The binder covered a patch of strands and loops on a DUF306 domain-containing protein from Sphingomonadaceae.

Target sequence: MVRVGDRPAASGLIGPQFKVEDINQTGLIDRSNVTVQFSQDGRVSGSAGCNRFTGDYSIEGQSLRIGPLAVTRRACVPTLGNQETRFLAILQDVTSWSVNSNGSVLFRADDGRYLAAIR

Starting binder, a 93-residue minibinder: QELLEYFKNNLTPDFAELFVEDIIEDLEQMGVDEKEIKKYKKEFREILKKAASGNLSEKEKKKGKKLIKEYVEKYGYSGMKEMLLAFKEYLDQ

Backbone model:
């Protein structure tokens, strides 16, 4: 039985890649690939749909901090570029994570913006 | 331009790997044969990793500029224009 409010260990974030499925209620552009992965060496990386990113992270329980992100500069079609900008802005501002009742992971900023992701 | 400064400020081994991955993705989208993709992967990885460590000799800078020139002659800048121009400018220093 999966209960709302279960608090998985931070080790549950580290390793496998997450596929982002929602950027603050806007969904995603079909076939866009937005991912985030937290490695054991303290690096966060992934795809923002068009460009790739890397940076440092720190995690303490349900608290999550993302350091400055380095992002590649590929040219993007405008709609992907807009989605990428929104994704990266929220990711940069994340302060916590939790597991939804449906098993997805939420990454939340203090202002209520969020990313929803699965494995 | 500010692209050079962005490149210099963000050029770490991890970022170099992302640059290589972007090159590979563009080549795959163009339908380039896998043997040639592996060649460019190896060559770009080598020069970008050395650049990220700050250990480029003048000989290696010339090799990197030749690599970029050959790549652009075959495949154009495509979506990698900003990244390739920034790297070329970095090598020109």
């Amino acid at each position: 039985m999966v209960r709302v409010g279960d608090r998985p260990a931070a080790s549950g974030l580290i390793g496998p890649q997450f596929k982002v499925e929602d950027i603050n209620q806007t969904g995603l552009i079909d076939r866009s690939n937005v991912t985030v992965q937290f490695s054991q060496d303290g690096r966060v990386s992934g795809s923002a749909g068009c460009n790739r990113f890397t940076g440092d992270y720190s995690i303490e329980g349900q608290s999550l901090r993302i350091g400055p992100l380095a992002v590649t500069r590929r040219a993007c079609v405008p709609t992907l570029g807009n989605q990428e900008t929104r994704f990266l802005a929220i990711l940069q501002d994340v302060t916590s994570w939790s597991v939804n009742s449906n098993g997805s992971v939420l990454f939340r900023a203090d202002d209520g913006r969020y990313l929803a992701a699965i494995r | 331009q500010e692209l050079l400064e962005y490149f210099k400020n963000n050029l770490t081994p991890d970022f170099a790997e992302l640059f290589v991955e972007d090159i590979i993705e563009d080549l795959e989208q163009m339908g380039v044969d896998e043997k040639e993709i592996k060649k460019y992967k190896k060559e770009f990885r080598e020069i970008l990793k050395k650049a990220a460590s700050g250990n480029l000799s003048e000989k290696e800078k010339k090799k990197g500029k030749k690599l970029i020139k050959e790549y652009v002659e075959k495949y154009g800048y495509s979506g990698m224009k900003e990244m390739l121009l920034a790297f070329k400018e970095y090598l020109d220093q």

On the target, the strands presented R43, R52, F53 and T54, and a loop ran from L69 to A75, carrying R73 and R74. Four arginines thus surrounded a small uncharged area. The binder's second helix laid F15 and L18 on that area and met the arginines with D14, E21, D22, E25 and D26. Its first and fifth helices reached the loop. All structures and binding changes described here were predicted by computation, and none was observed in an experiment.

## Candidate 1: F15L + L18F

For F15L + L18F, predicted binding was far lower than for the starting design. In the binder's second helix, F15 had rested on target A70 and T72, and L18 on R52, F53 and T54. The variant could not be placed reliably. Swapping ring and branched chain preserved the composition, so the position of each shape probably mattered.

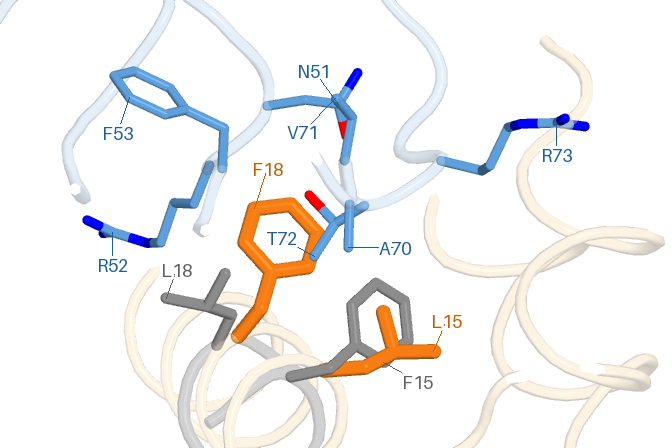
F15L + L18F laid onto the earlier pose near target R52, F53, A70 and T72, with old side chains gray, new ones orange and target residues blue. Only one of the repeated predictions is pictured each time, with dashes for its possible hydrogen bonds; the description keeps to bonds found in a majority of the models.

## Candidate 2: N10L

In the presence of N10L, modelled binding appeared greatly diminished. N10, in the binder's first helix, had touched target A70. Leucine might seem a natural partner for alanine, yet no dependable complex emerged. That modest contact does not explain so large a loss.

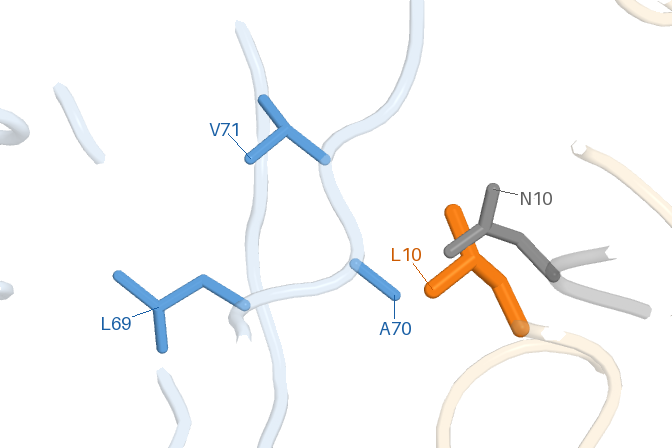
N10L beside target L69, A70 and V71.

## Candidate 3: L18T + M83Q

Consider L18T + M83Q, which worsened predicted binding sharply. Binder L18 had covered target R52 to T54, while M83, in the fifth helix, lay against T72 and R73. The variant's position was uncertain. Both edits made a hydrophobic contact more polar, which may have cost buried surface, but their effects could not be separated.

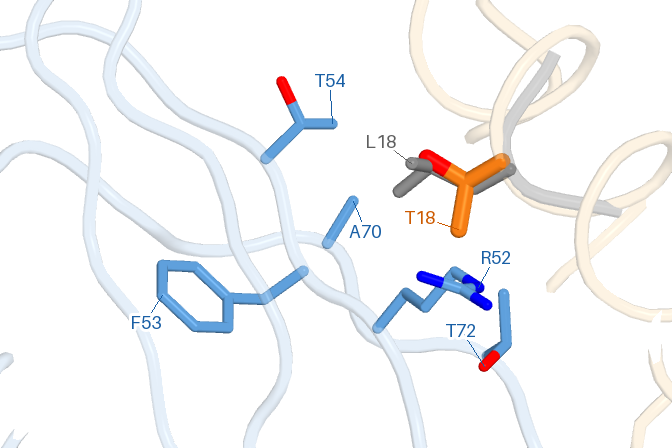
L18T laid onto the earlier pose, with target R52, F53 and T54.

## Candidate 4: N10I + M83L

What N10I + M83L did, basically, was reduce computed binding severely. The edits put branched hydrophobic side chains where the binder had met target A70, T72 and R73, and the model found no convincing arrangement. This resembled N10L, so replacing the asparagine may have been enough, leaving the effect of M83L unknown.

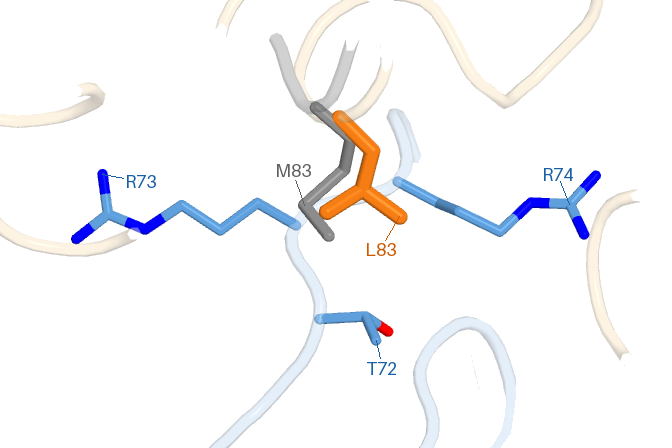
M83L beside target T72, R73 and R74.

## Candidate 5: Y6E

Carrying Y6E, the binder formed a predicted interaction weaker than that of the best design so far, still the starting one. Y6, in the first helix, had hydrogen-bonded to the backbone of target V71 and leaned on R73. Glutamate formed a salt bridge with R73 instead, and binder L3 gained contact with that arginine. The charge pair apparently could not replace the ring and its backbone bond.

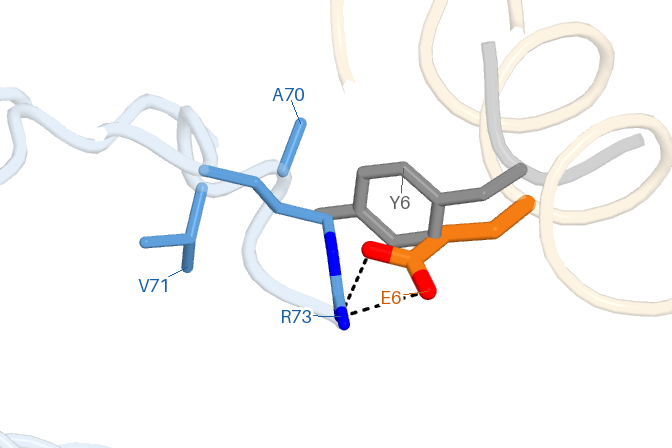
Y6E with target A70, V71 and R73.

## Candidate 6: Y6T + D26S

With Y6T + D26S, the modelled association seemed to deteriorate badly. No trustworthy pose remained to inspect. Threonine was probably too short to reach target V71 as tyrosine had, and serine removed the charge that paired binder D26 with target R74. Either loss could have contributed.

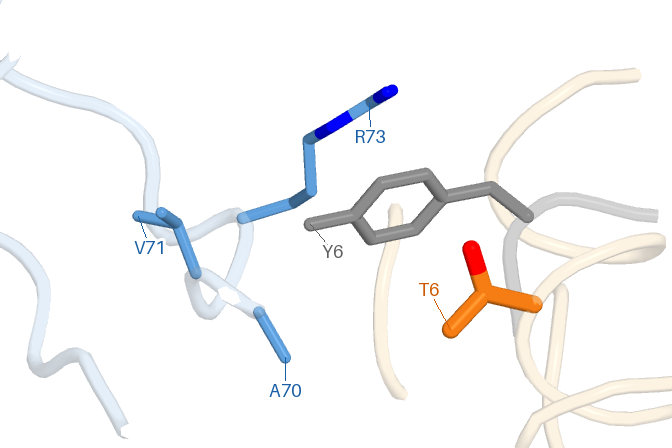
Y6T laid onto the earlier pose, near target V71 and R73.

## Candidate 7: F15L

For F15L alone, predicted binding was much lower, and the binder's placement became unreliable. Leucine kept the hydrophobic character but offered less surface than the ring that had covered target A70 and T72, suggesting that the site needed a broad aromatic side chain. This edit could by itself account for the first candidate's result, so L18F remained unjudged.

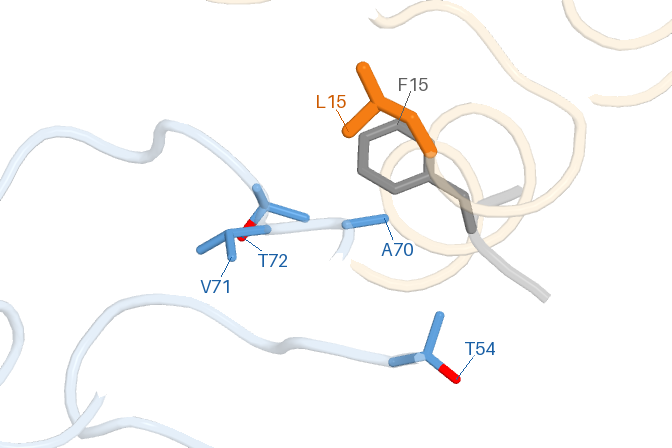
F15L among target T54, A70, V71 and T72.

## Candidate 8: L18M + E25D

In the presence of L18M + E25D, predicted binding appeared enhanced. Methionine kept leucine's contacts with target R52, F53 and T54 and also reached T72. Farther along the second helix, the shorter aspartate retained the salt bridge to R52 but gave up glutamate's contacts with R74. Binder L3 gained contact with R73, while F15 left A70.

A flexible chain spanning strand and loop may have helped, though neither edit was isolated. Both were carried forward in the new best design so far.

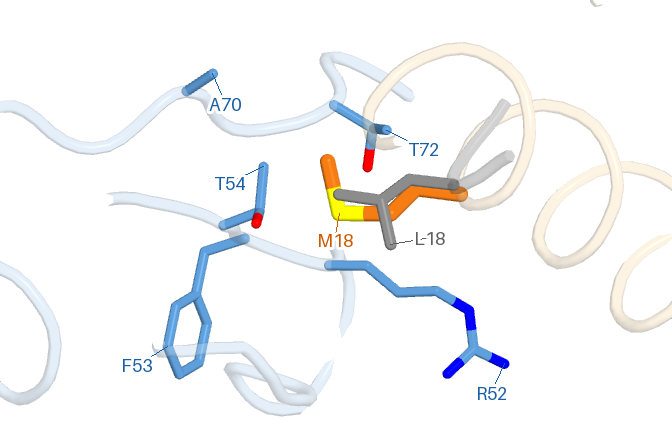
L18M between target R52, F53, T54 and T72.

## Candidate 9: Y6M

Consider Y6M, which worsened computed binding. Methionine still lay along target R73, but it had no hydroxyl to bond with the backbone of V71. As with Y6E, keeping a contact with the arginine was not sufficient. Both results pointed to tyrosine's hydrogen bond, its ring, or the two together.

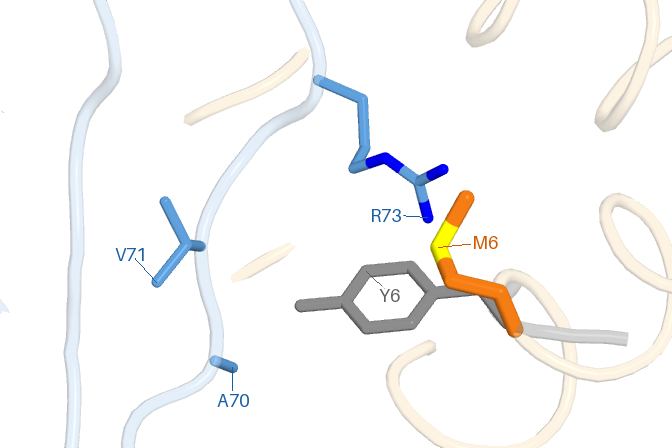
Y6M beside target A70, V71 and R73.

## Candidate 10: D14N + F15Y

What D14N + F15Y did, basically, was leave predicted binding about as it was. Binder F15 had by now touched only target T72. Tyrosine covered A70, V71 and T72 and hydrogen-bonded to the V71 backbone. Next door, neutral asparagine still touched R43 but lost aspartate's salt bridge. A gain and a loss may have cancelled, and the pair was not kept.

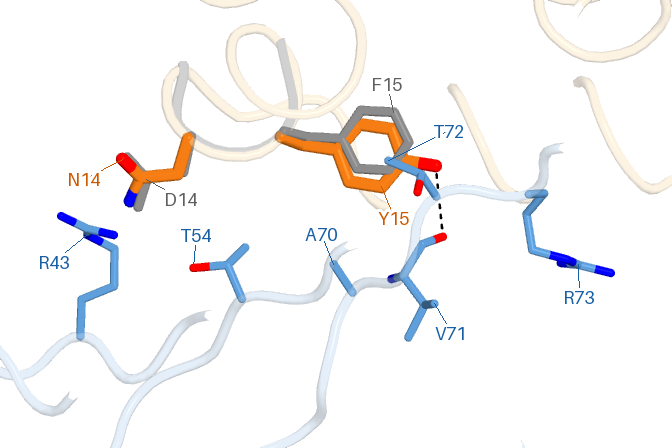
D14N + F15Y with target R43, A70, V71 and T72.

## Candidate 11: Y6F + M83V

Carrying Y6F + M83V, the binder had a far weaker predicted interaction than the best design so far, with no well-defined pose. Phenylalanine lacked the hydroxyl that bonded binder Y6 to target V71. Valine shortened a side chain that had spanned T72, R73 and R74. The missing hydroxyl fitted the earlier losses at position 6, but this pair alone could not establish the cause.

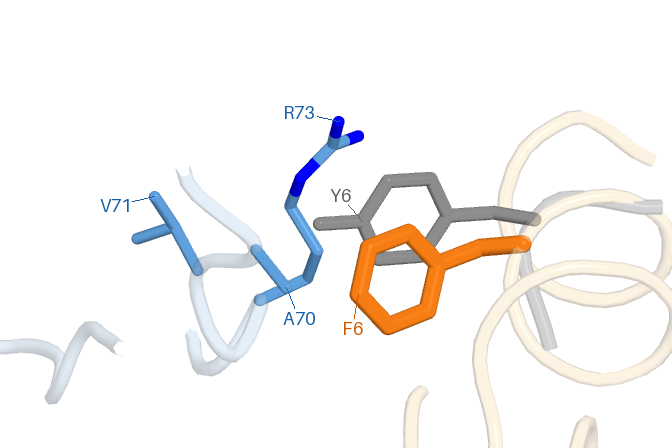
Y6F laid onto the earlier pose, beside target V71 and R73.

## Candidate 12: F15Y + M83V

With F15Y + M83V, the modelled association seemed to improve. Tyrosine again extended the binder's contact from target T72 to A70 and V71, including the backbone hydrogen bond, this time with D14 left in place. Valine kept only the R73 contact. Both edits joined the best design so far.

The added bond was a plausible source of the gain, although valine may have contributed. Since M83V was tolerated here, Y6F became the likelier cause of the previous loss.

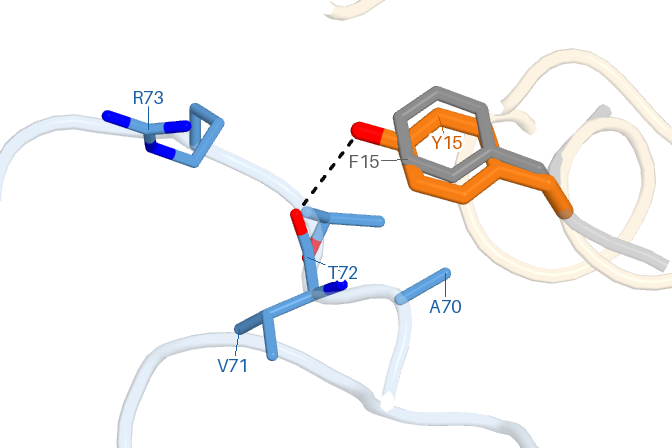
F15Y against target A70, V71, T72 and R73.

## Candidate 13: E21S + V83F

For E21S + V83F, computed binding was far lower, and the complex was too uncertain to read. Binder E21 had lain against target R52, and V83 against R73. Serine removed reach and negative charge beside one arginine, while phenylalanine added a rigid ring that may have crowded the other. Neither was tested alone.

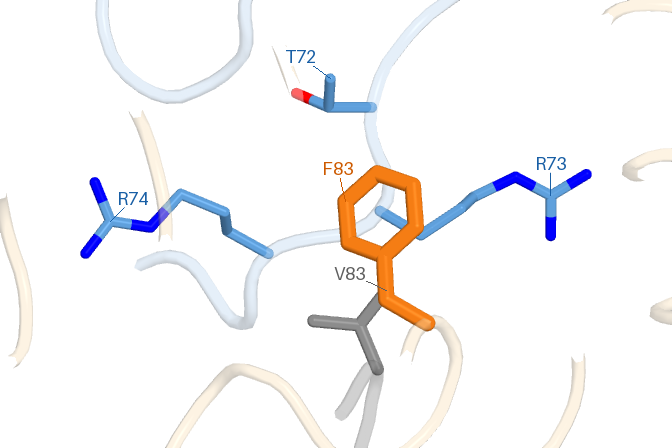
V83F near target T72, R73 and R74.

## Candidate 14: Y15N + D22T

In the presence of Y15N + D22T, predicted binding appeared drastically diminished. Binder Y15 had covered target A70 to T72. D22 had formed a salt bridge with R52, hydrogen-bonded to T72 and R74, the latter through backbone, and lain against both. The variant found no secure position. Losing the ring echoed F15L, and losing the central acid may have added to the cost.

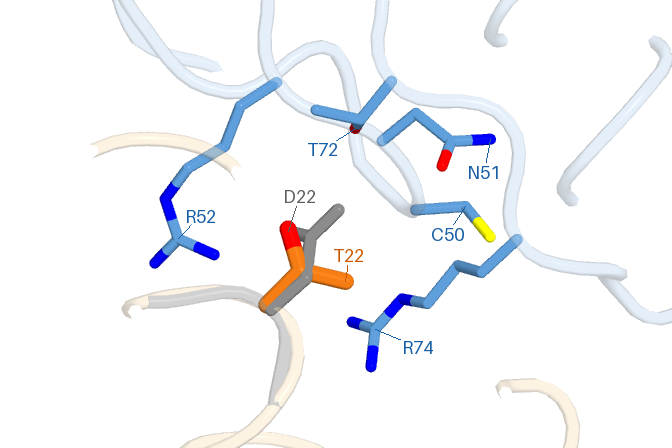
D22T laid onto the earlier pose, among target R52, T72 and R74.

## Candidate 15: Y6S + D25Q

Consider Y6S + D25Q, which worsened modelled binding greatly and left the docking in doubt. Serine kept a hydroxyl, but probably without the reach that let binder Y6 bond to target V71 and touch R73. Glutamine neutralized D25, which in the best design so far bridged both R52 and R74. Their shares of the loss were unresolved.

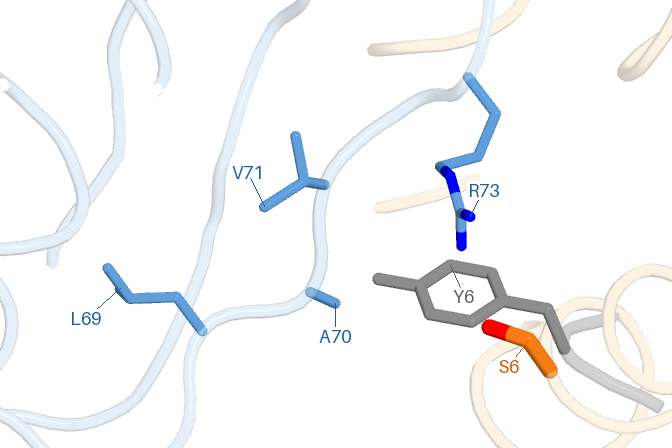
Y6S laid onto the earlier pose, near target V71 and R73.

## Candidate 16: D22H

What D22H did, basically, was reduce predicted binding steeply. Histidine kept the hydrogen bond to target T72 and touched N51, R52, T72 and R74, but lost the R52 salt bridge and the backbone hydrogen bond with R74. Binder Y15 also lost its hold on V71, and a salt bridge gained between binder D26 and R74 did not compensate. A bulkier, largely neutral ring seemed to suit this cationic spot poorly and to disturb the neighboring fit.

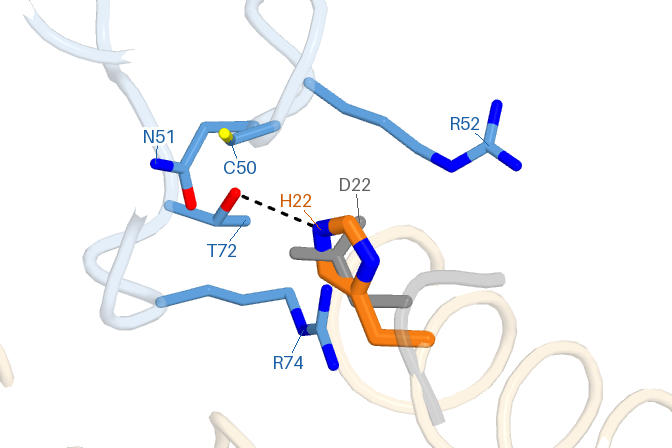
D22H among target N51, R52, T72 and R74.

## Candidate 17: M18I

Carrying M18I, the binder formed a predicted interaction stronger than that of the best design so far, and the edit was kept. Isoleucine touched the same target residues as methionine: R52, F53, T54 and T72. Elsewhere, binder D14 settled against R43, F19 reached T72, and D22 switched its salt bridge from R52 to R74. The more rigid, branched side chain may have seated the helix better, though its own contacts do not explain the gain.

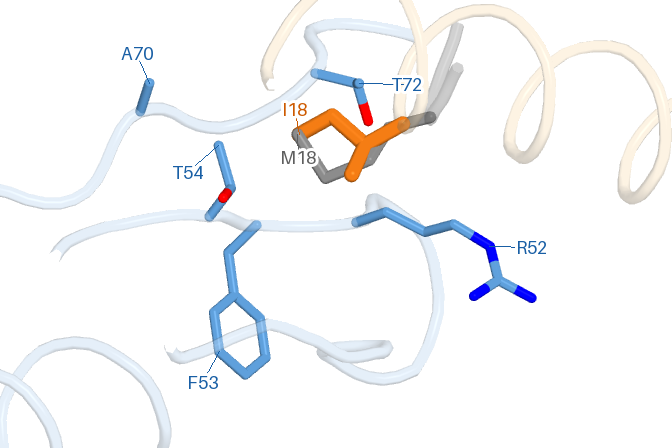
M18I against target R52, F53, T54 and T72.

## Candidate 18: D22H

With D22H, now alongside I18, the computed association seemed to deteriorate heavily. Binder D22 had hydrogen-bonded to target T72 and paired with R74, and this time histidine yielded no credible pose. The repeated loss suggested that a compact acid mattered here, whichever arginine it engaged.

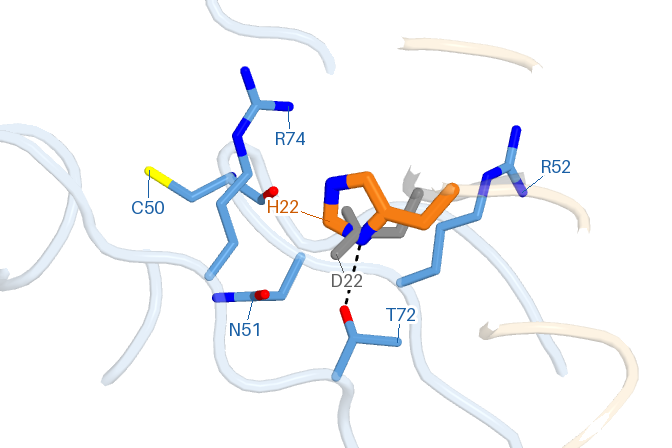
D22H near target R52, T72 and R74.

## The resulting design

The best design overall was candidate 17, which differed from the start by F15Y + L18I + E25D + M83V. Its predicted binding was far better, and its interface was modelled with confidence.

Final binder: QELLEYFKNNLTPDYAEIFVEDIIDDLEQMGVDEKEIKKYKKEFREILKKAASGNLSEKEKKKGKKLIKEYVEKYGYSGMKEVLLAFKEYLDQ

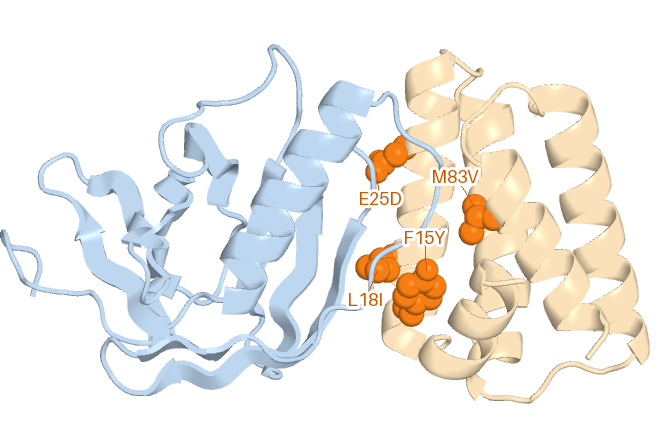
The final complex, with the target pale blue, the binder pale orange and side chains that differ from the start shown as orange spheres.

## What the target wants

The predictions favored tyrosines at binder positions 6 and 15, each resting on the target loop and hydrogen-bonding to the V71 backbone. Every variant that replaced Y6 fared worse. Position 15 accepted phenylalanine, but variants without an aromatic ring there lost heavily. Position 18 favored a medium hydrophobic side chain across target R52, F53, T54 and T72, with isoleucine ahead of methionine.

Around this core, the predictions favored acids facing the arginines: binder D14 at target R43, E21 and D25 at R52, and D22 and D26 at R74. The evidence was clearest for D22, as the others were changed only in pairs. Binder L3 and V83 lay against R73, while M80 and Q29 met R74 and G79 made a backbone hydrogen bond with A75. These contacts completed the interface, though none was tested in isolation.

The predictions argued against histidine at position 22, branched hydrophobic replacements for N10, and trading the backbone hydrogen bond of Y6 for a salt bridge. They favored designs that kept both the close fit to the loop and the negative charge around it.